Substitutions in a minibinder against a WbuC family protein

The target is a cupin fold metalloprotein of the WbuC family from Bacteroidota, or possibly one domain of it.

Target sequence: MIKIDKQFTDKYIHLASSSERKRTNYNFHKEMSDTLQRMLNILNKNTYVQAHKHENPDKREVFIILTGKVLVVEFDDLGEITEHIILDRELGNYGCEIAPGTWHTIICMENNSVLYELKDGPYVVETDKQFAPWTPTEGDEGCDDFNKSIVGKIMNEV

Starting binder sequence: MMDIQDLLANNGKTVSHFKTPEEFEEYLEELLESEDEESREDAEEFVADNPDEDRKEYFEYQRGI

All structures and effects on binding are computed estimates, and none has been tested in an experiment.

1. Problem: What does D6F+G12H+T14Y+K19N, in the binder's first helix and the following loop, do to the starting design? Solution: The variant ranks lower. Neither it nor the starting design can be placed reliably on the target, so no contact explains the difference. The starting design remains the running best.

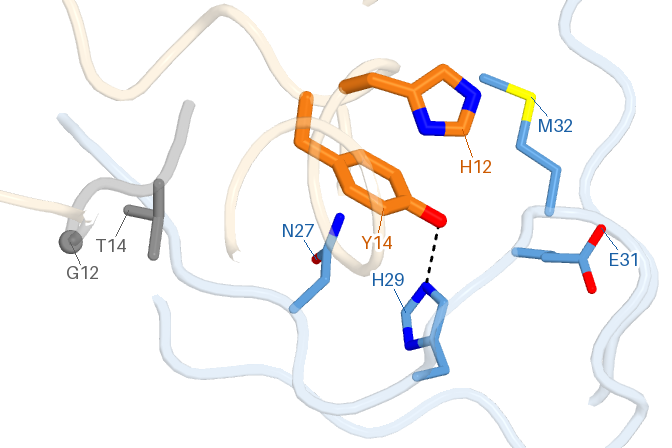
T14Y and G12H near target Asn27, His29, Glu31 and Met32, with the old binder laid onto the new pose, old side chains in gray, new ones in orange and target residues in blue. Dashes in these pictures mark polar contacts in a single prediction; only those that persist from model to model count as bonds in the text.

2. Problem: How does R63E, a charge reversal in the binder's C-terminal tail, fare? Solution: It is predicted to boost binding. The binder now takes a defined position, with Glu63 forming salt bridges to target Arg21 and Arg23, despite lying near target Glu138. An acid probably suits these arginines better than another positive charge does. This becomes the running best.

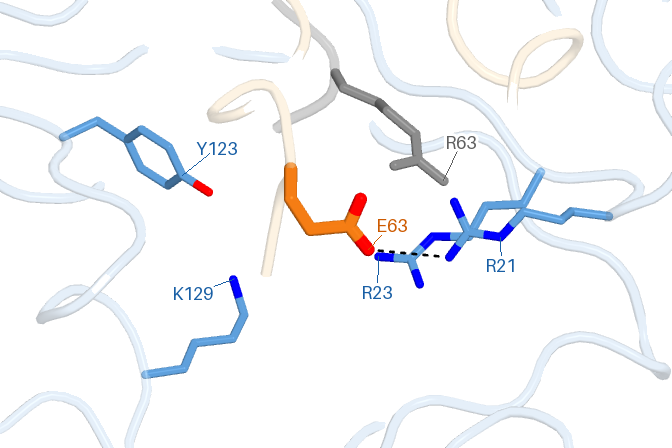
R63E with target Arg21, Arg23, Tyr123 and Lys129, the old binder laid onto the new pose.

3. Problem: What follows from A9Y+K13A+H17N, in the first helix and its loop? Solution: Predicted affinity decreases, and the placement becomes uncertain. Binder Ala9 and Lys13 only graze the target around Leu15, while His17 hydrogen-bonds to target Ser18 and rests against Ser19. Crowding by tyrosine or loss of the histidine could be responsible, but these are not separated.

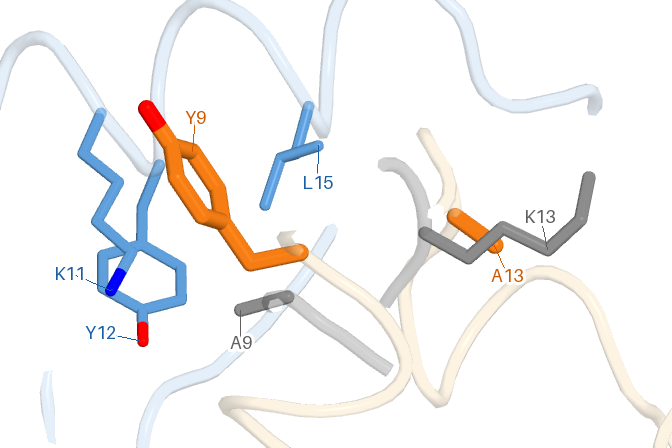
A9Y and K13A beside target Lys11, Tyr12 and Leu15.

4. Problem: Does I65L, at the binder's last residue, make a difference? Solution: Computed binding is essentially unchanged, and Ile65 stays. Both isomers nestle against target Asn41, Val49, Phe63 and Ile106, with backbone hydrogen bonds to target His52, Glu117, Lys119 and Lys129; leucine adds one to His54. This largely hydrophobic pocket seems to accept either shape.

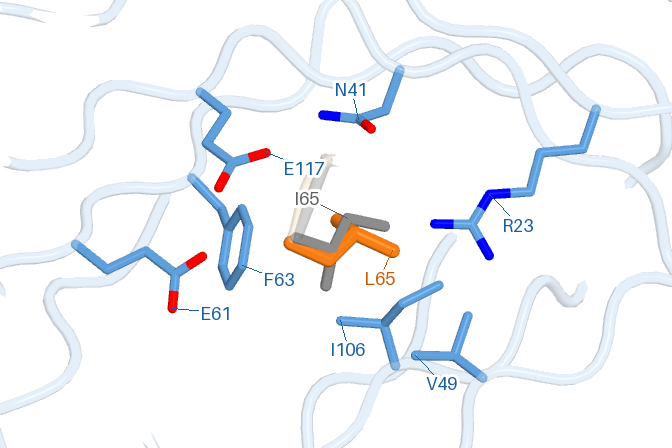
I65L among target Asn41, Val49, Phe63, Ile106 and Glu117.

5. Problem: What about G64S, one step back along the tail? Solution: The variant ranks about level, so Gly64 stays. Serine touches target Tyr123 and keeps the backbone hydrogen bond to target Lys129, but loses the one to Arg23. Binder Glu63 also gives up its salt bridge to that arginine, so gains and losses may cancel.

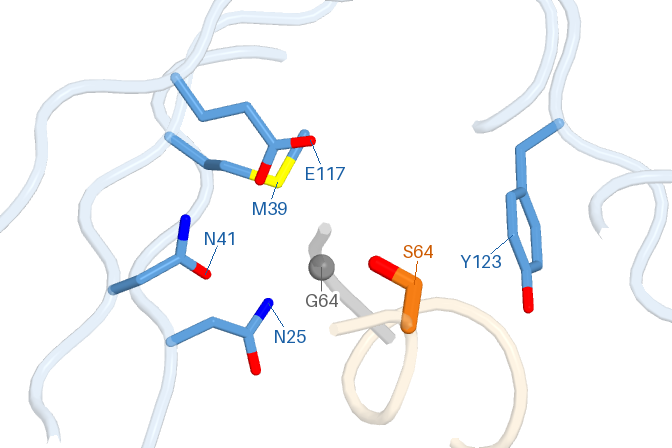
G64S near target Asn25, Met39, Asn41, Glu117 and Tyr123.

6. Problem: How does the design respond to Q5A in the first helix? Solution: The substitution is expected to reduce affinity. Binder Gln5 lies against target Tyr26 and Asn27 and hydrogen-bonds to the latter's backbone. Alanine has neither the reach nor the amide, and the model no longer settles on a placement, suggesting that Gln5 helps to anchor the binder.

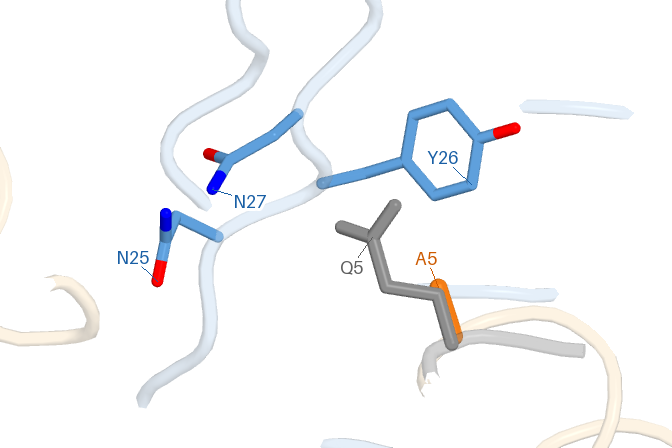
Q5A beside target Asn25, Tyr26 and Asn27.

7. Problem: What is the effect of S16N+K19Y+G64E, in the loop and tail? Solution: Computed binding goes down, with no dependable docking. In the running best, binder Ser16 hydrogen-bonds to target Arg23 and Thr24, Lys19 pairs with target Glu20, and the Gly64 backbone bonds to target Arg23 and Lys129. Enlarging the two small residues or removing the positive charge could each upset this arrangement.

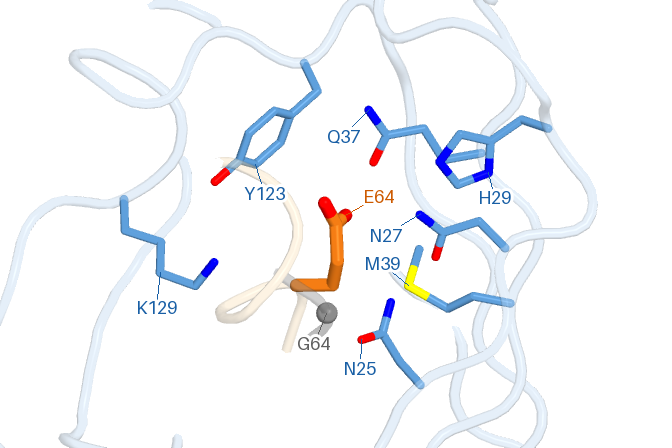
G64E with target Asn25, Asn27, His29, Gln37, Met39, Tyr123 and Lys129.

8. Problem: Where does F59L+E60F+Y61F+I65L, in the fourth helix and tail, lead? Solution: Predicted affinity increases. Binder Phe60 leans on target Val125, which glutamate only brushed, plausibly a better nonpolar match. Leu59 has no lasting contact, Phe61 loosens the contact with target Tyr123, and Leu65 fills the same pocket as before. Binder Gln62 gains hydrogen bonds to target His29 and Gln37. Credit cannot be assigned singly, and the whole set enters the running best.

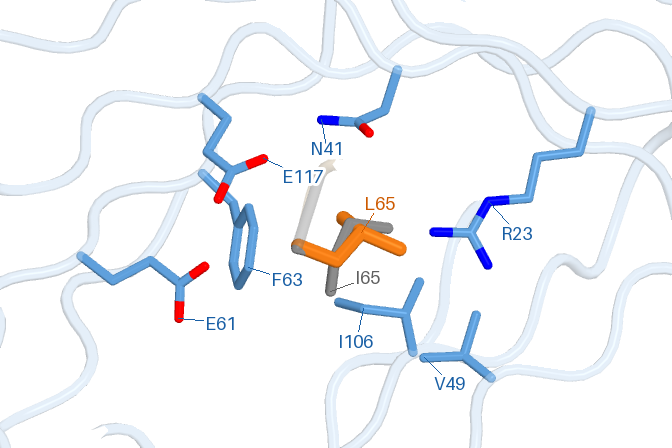
I65L surrounded by target Arg23, Asn41, Val49, Phe63 and Ile106.

9. Problem: How does E53F+Q62Y+G64S, in and around the fourth helix, compare? Solution: It ranks higher and becomes the running best. Binder Tyr62 lies along target Arg21 and hydrogen-bonds to it, replacing glutamine's contacts with target Asn25, His29, Gln37 and Tyr123. Binder Ser64 now touches target Asn25 and hydrogen-bonds to Asn41, while Phe53 stays clear of the target. G64S was neutral earlier, so any benefit from it probably depends on its new surroundings.

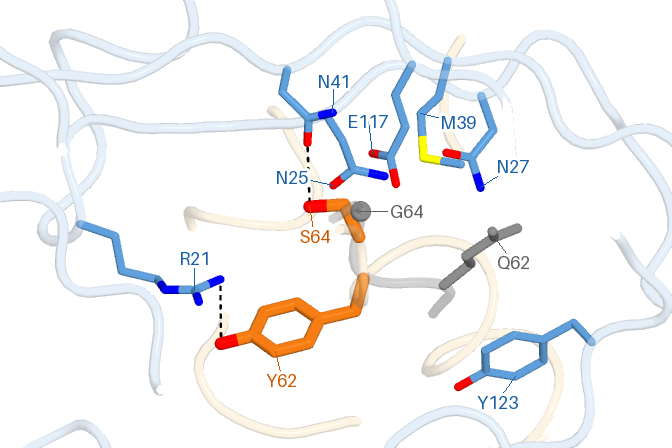
G64S and Q62Y with target Arg21, Asn25, Asn41 and Tyr123.

10. Problem: What happens with S16A+K19R+F60K, in the first loop and fourth helix? Solution: The combination is predicted to diminish binding. In the running best, binder Phe60 now sits against target His29, Lys30, Glu31, Met32 and Tyr123; lysine leaves that patch for target Val125. Binder Ala16 loses serine's hydrogen bond to the target Arg23 backbone, while Arg19 preserves the salt bridge to target Glu20. Losing the ring is a plausible, though not isolated, cause.

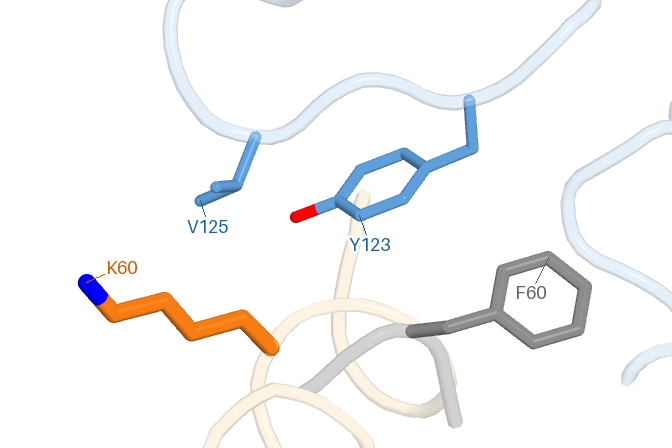
F60K with target Tyr123 and Val125, the old binder laid onto the new pose.

11. Problem: How does K19S+L59V+F60I+L65I, spanning loop, helix and tail, turn out? Solution: The variant ranks lower. Binder Ser19 cannot sustain the salt bridge to target Glu20, and neither Val59 nor Ile60 keeps a consistent hold on the target. Binder Ile65 still occupies the terminal pocket, so the other, shortened side chains are likelier culprits.

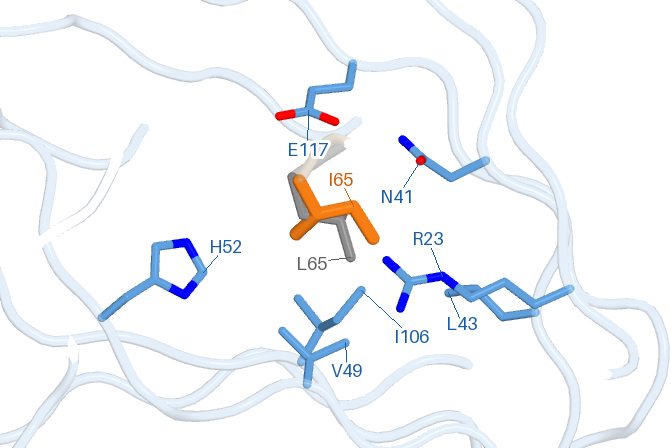
L65I among target Asn41, Leu43, Val49, His52 and Ile106.

12. Problem: What comes of F60K+S64G+L65I, which restores two starting residues in the tail? Solution: Predicted affinity decreases. Binder Lys60 again trades the patch around target His29 for Val125, and Gly64 has no hydroxyl to offer target Asn41. Binder Ile65 keeps leucine's side-chain partners. The result fits a preference for phenylalanine at 60, although the lost serine may contribute.

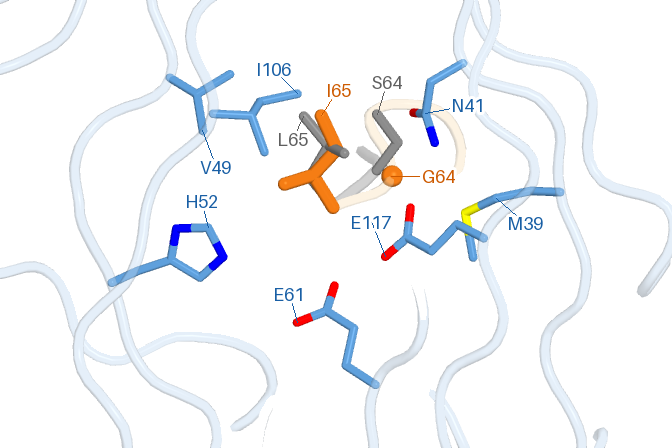
L65I and S64G with target Met39, Asn41, Val49, His52 and Ile106.

13. Problem: What does M1K+P21A+Y58F, at the N-terminus and in the second and fourth helices, do? Solution: It is expected to enhance affinity and is carried forward. None of these positions holds a steady contact before or after, so direct contacts do not explain the gain. The effect may be indirect: binder Thr14 now meets target Tyr12, and Ser16 gains contact with target Arg21 and a backbone hydrogen bond to Glu20.

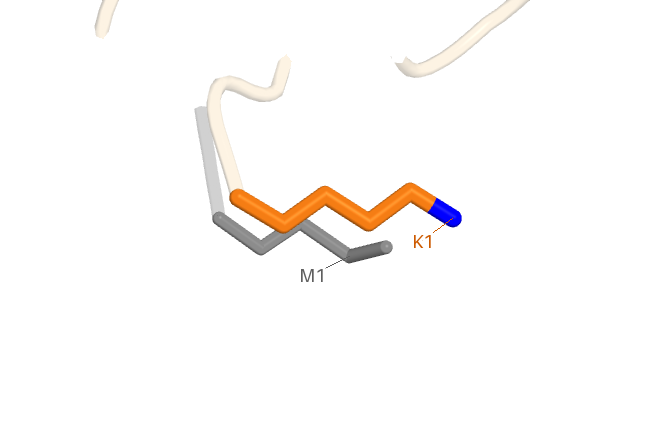
M1K, with no target residue close enough to be drawn.

14. Problem: How does F60Y, which adds a hydroxyl to the ring, affect the design? Solution: Computed binding goes down sharply. Binder Tyr60 keeps phenylalanine's partners and even adds hydrogen bonds to the backbone of target His29 and Glu31, so local contacts do not account for the drop. Accommodating the hydroxyl may shift the binder, whose Thr14, Ser16 and Lys19 lose contacts with target Tyr12 and Glu20.

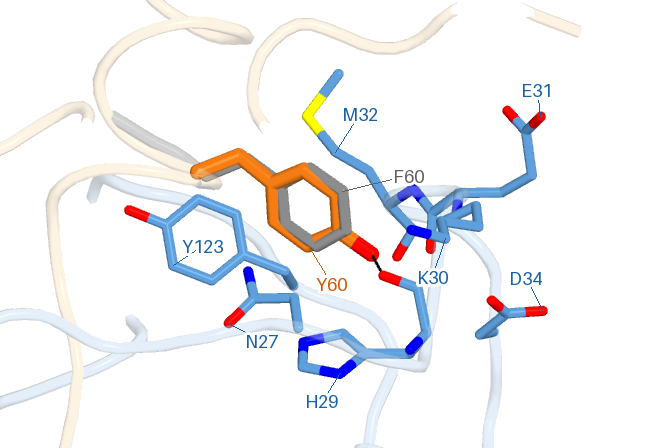
F60Y against target Asn27, His29, Lys30, Glu31, Met32 and Tyr123.

15. Problem: And Q5Y+K56R+F60Y, across the first and fourth helices? Solution: This ranks lower than the running best, though less severely than F60Y alone. Binder Tyr5 keeps glutamine's contacts and adds hydrogen bonds to target Asn25 and Asn27. Binder Arg56 retains the salt bridge to target Glu126 but leaves Val125. Tyr60 again bonds to the target backbone, and the binder's first loop again loses contacts. The other substitutions may partly offset its cost.

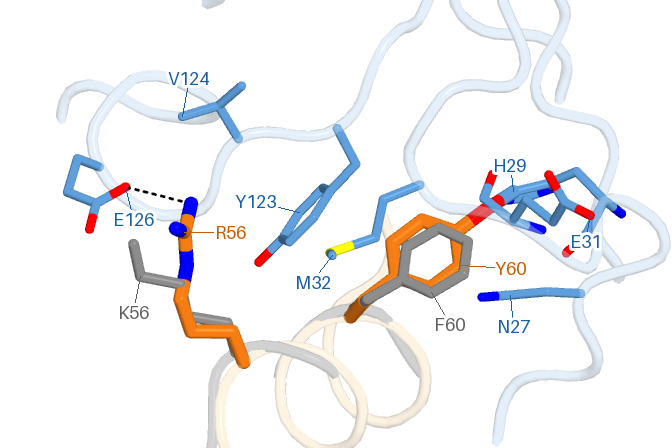
F60Y and K56R with target His29, Glu31, Met32, Tyr123 and Glu126.

16. Problem: What results from Q5N+H17Q+E63K, in the first helix, loop and tail? Solution: Predicted affinity decreases steeply. The shorter binder Asn5 touches target Tyr26 but no longer reaches Asn27, and Gln17 loses the hydrogen bond to target Ser18. Binder Glu63, by now near target Asp128 and hydrogen-bonded to Tyr123, becomes a lysine that only skims target Asn25 and Glu138. This agrees with variants 2 and 6, without showing which loss dominates.

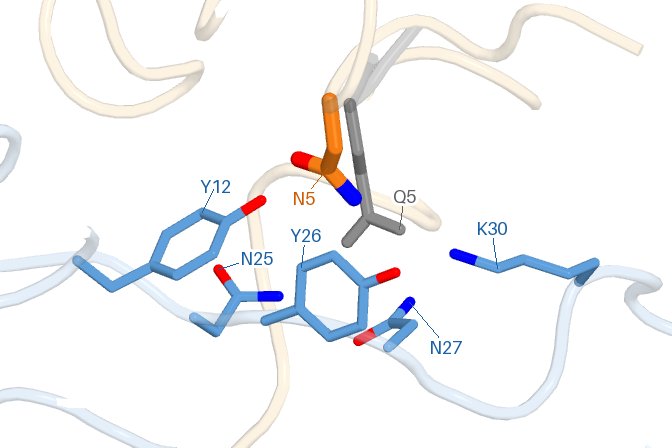
Q5N near target Tyr12, Asn25, Tyr26, Asn27 and Lys30.

17. Problem: How does L59N+F60R+L65F, in the fourth helix and tail, perform? Solution: It is predicted to diminish binding. Binder Asn59 still meets target Val125, Arg60 covers most of phenylalanine's patch, and Phe65 extends the pocket contacts to target Leu43. Little is lost locally, but the binder's first loop loses contacts with target Tyr12 and Glu20. Polar groups on nonpolar surfaces or a crowded pocket may be the cost.

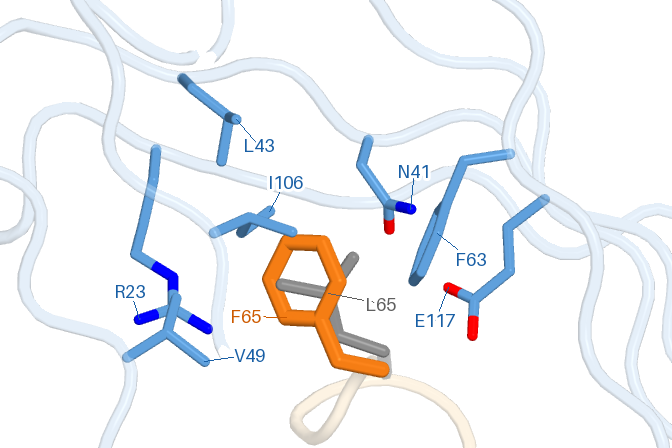
L65F among target Asn41, Leu43, Val49, Phe63 and Ile106.

18. Problem: What does F60I do on its own? Solution: The variant ranks far lower. Binder Ile60 keeps the backbone hydrogen bond to target Asn27 and touches His29, Met32 and Tyr123, but misses Lys30 and Glu31. Binder Ser16 and Lys19 also lose contacts with target Glu20. Hydrophobicity alone appears insufficient, as a short, branched side chain covers less than a flat ring.

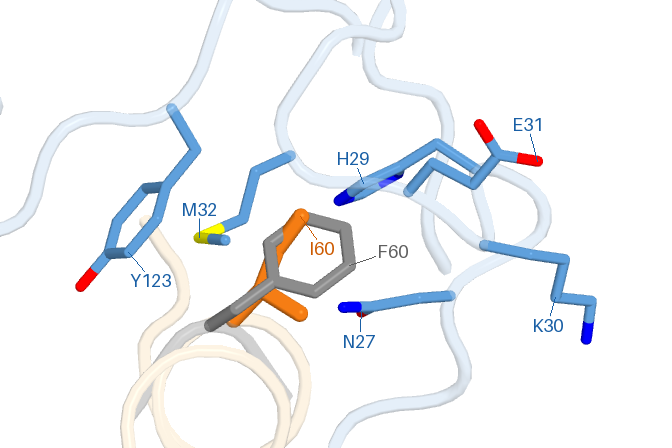
F60I with target Asn27, His29, Lys30, Glu31, Met32 and Tyr123.

The best design overall is variant 13, which also carries the substitutions of variants 2, 8 and 9. It ranks far above the starting design, and its interface is predicted with confidence.

Final binder sequence: KMDIQDLLANNGKTVSHFKTAEEFEEYLEELLESEDEESREDAEEFVADNPDFDRKEFLFFYESL

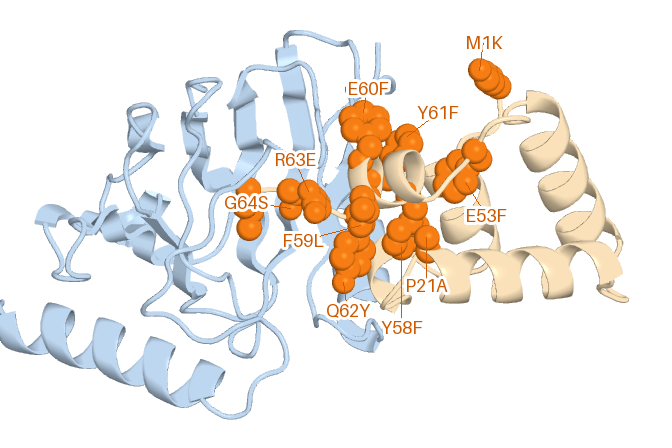
The whole final complex, with the target pale blue, the binder pale orange and side chains that differ from the start as orange spheres.

The predictions favor an interface carried mainly by the binder's fourth helix and tail. The clearest preference is for phenylalanine at 60, against target His29 through Met32 and Tyr123. Tyrosine or isoleucine there sharply lowers predicted affinity, and lysine and arginine appear only in lower-ranked combinations. Position 65 takes leucine or isoleucine in the pocket of target Asn41, Val49, Phe63 and Ile106, with its backbone free to hydrogen-bond. Position 63 favors glutamate over arginine, even though its first salt bridges do not persist. Tyrosine at 62 against target Arg21 and a small serine at 64 beside target Asn41 are supported only as part of a combination.

Toward the binder's N-terminus, the models favor glutamine over alanine at 5, reaching target Tyr26 and Asn27. Less directly, they support keeping Ser16, His17 and Lys19 along the target stretch from Ser18 to Thr24. They argue against a positive charge at 63, against trimming side chains that anchor the binder, and against adding local hydrogen bonds at the expense of contacts elsewhere.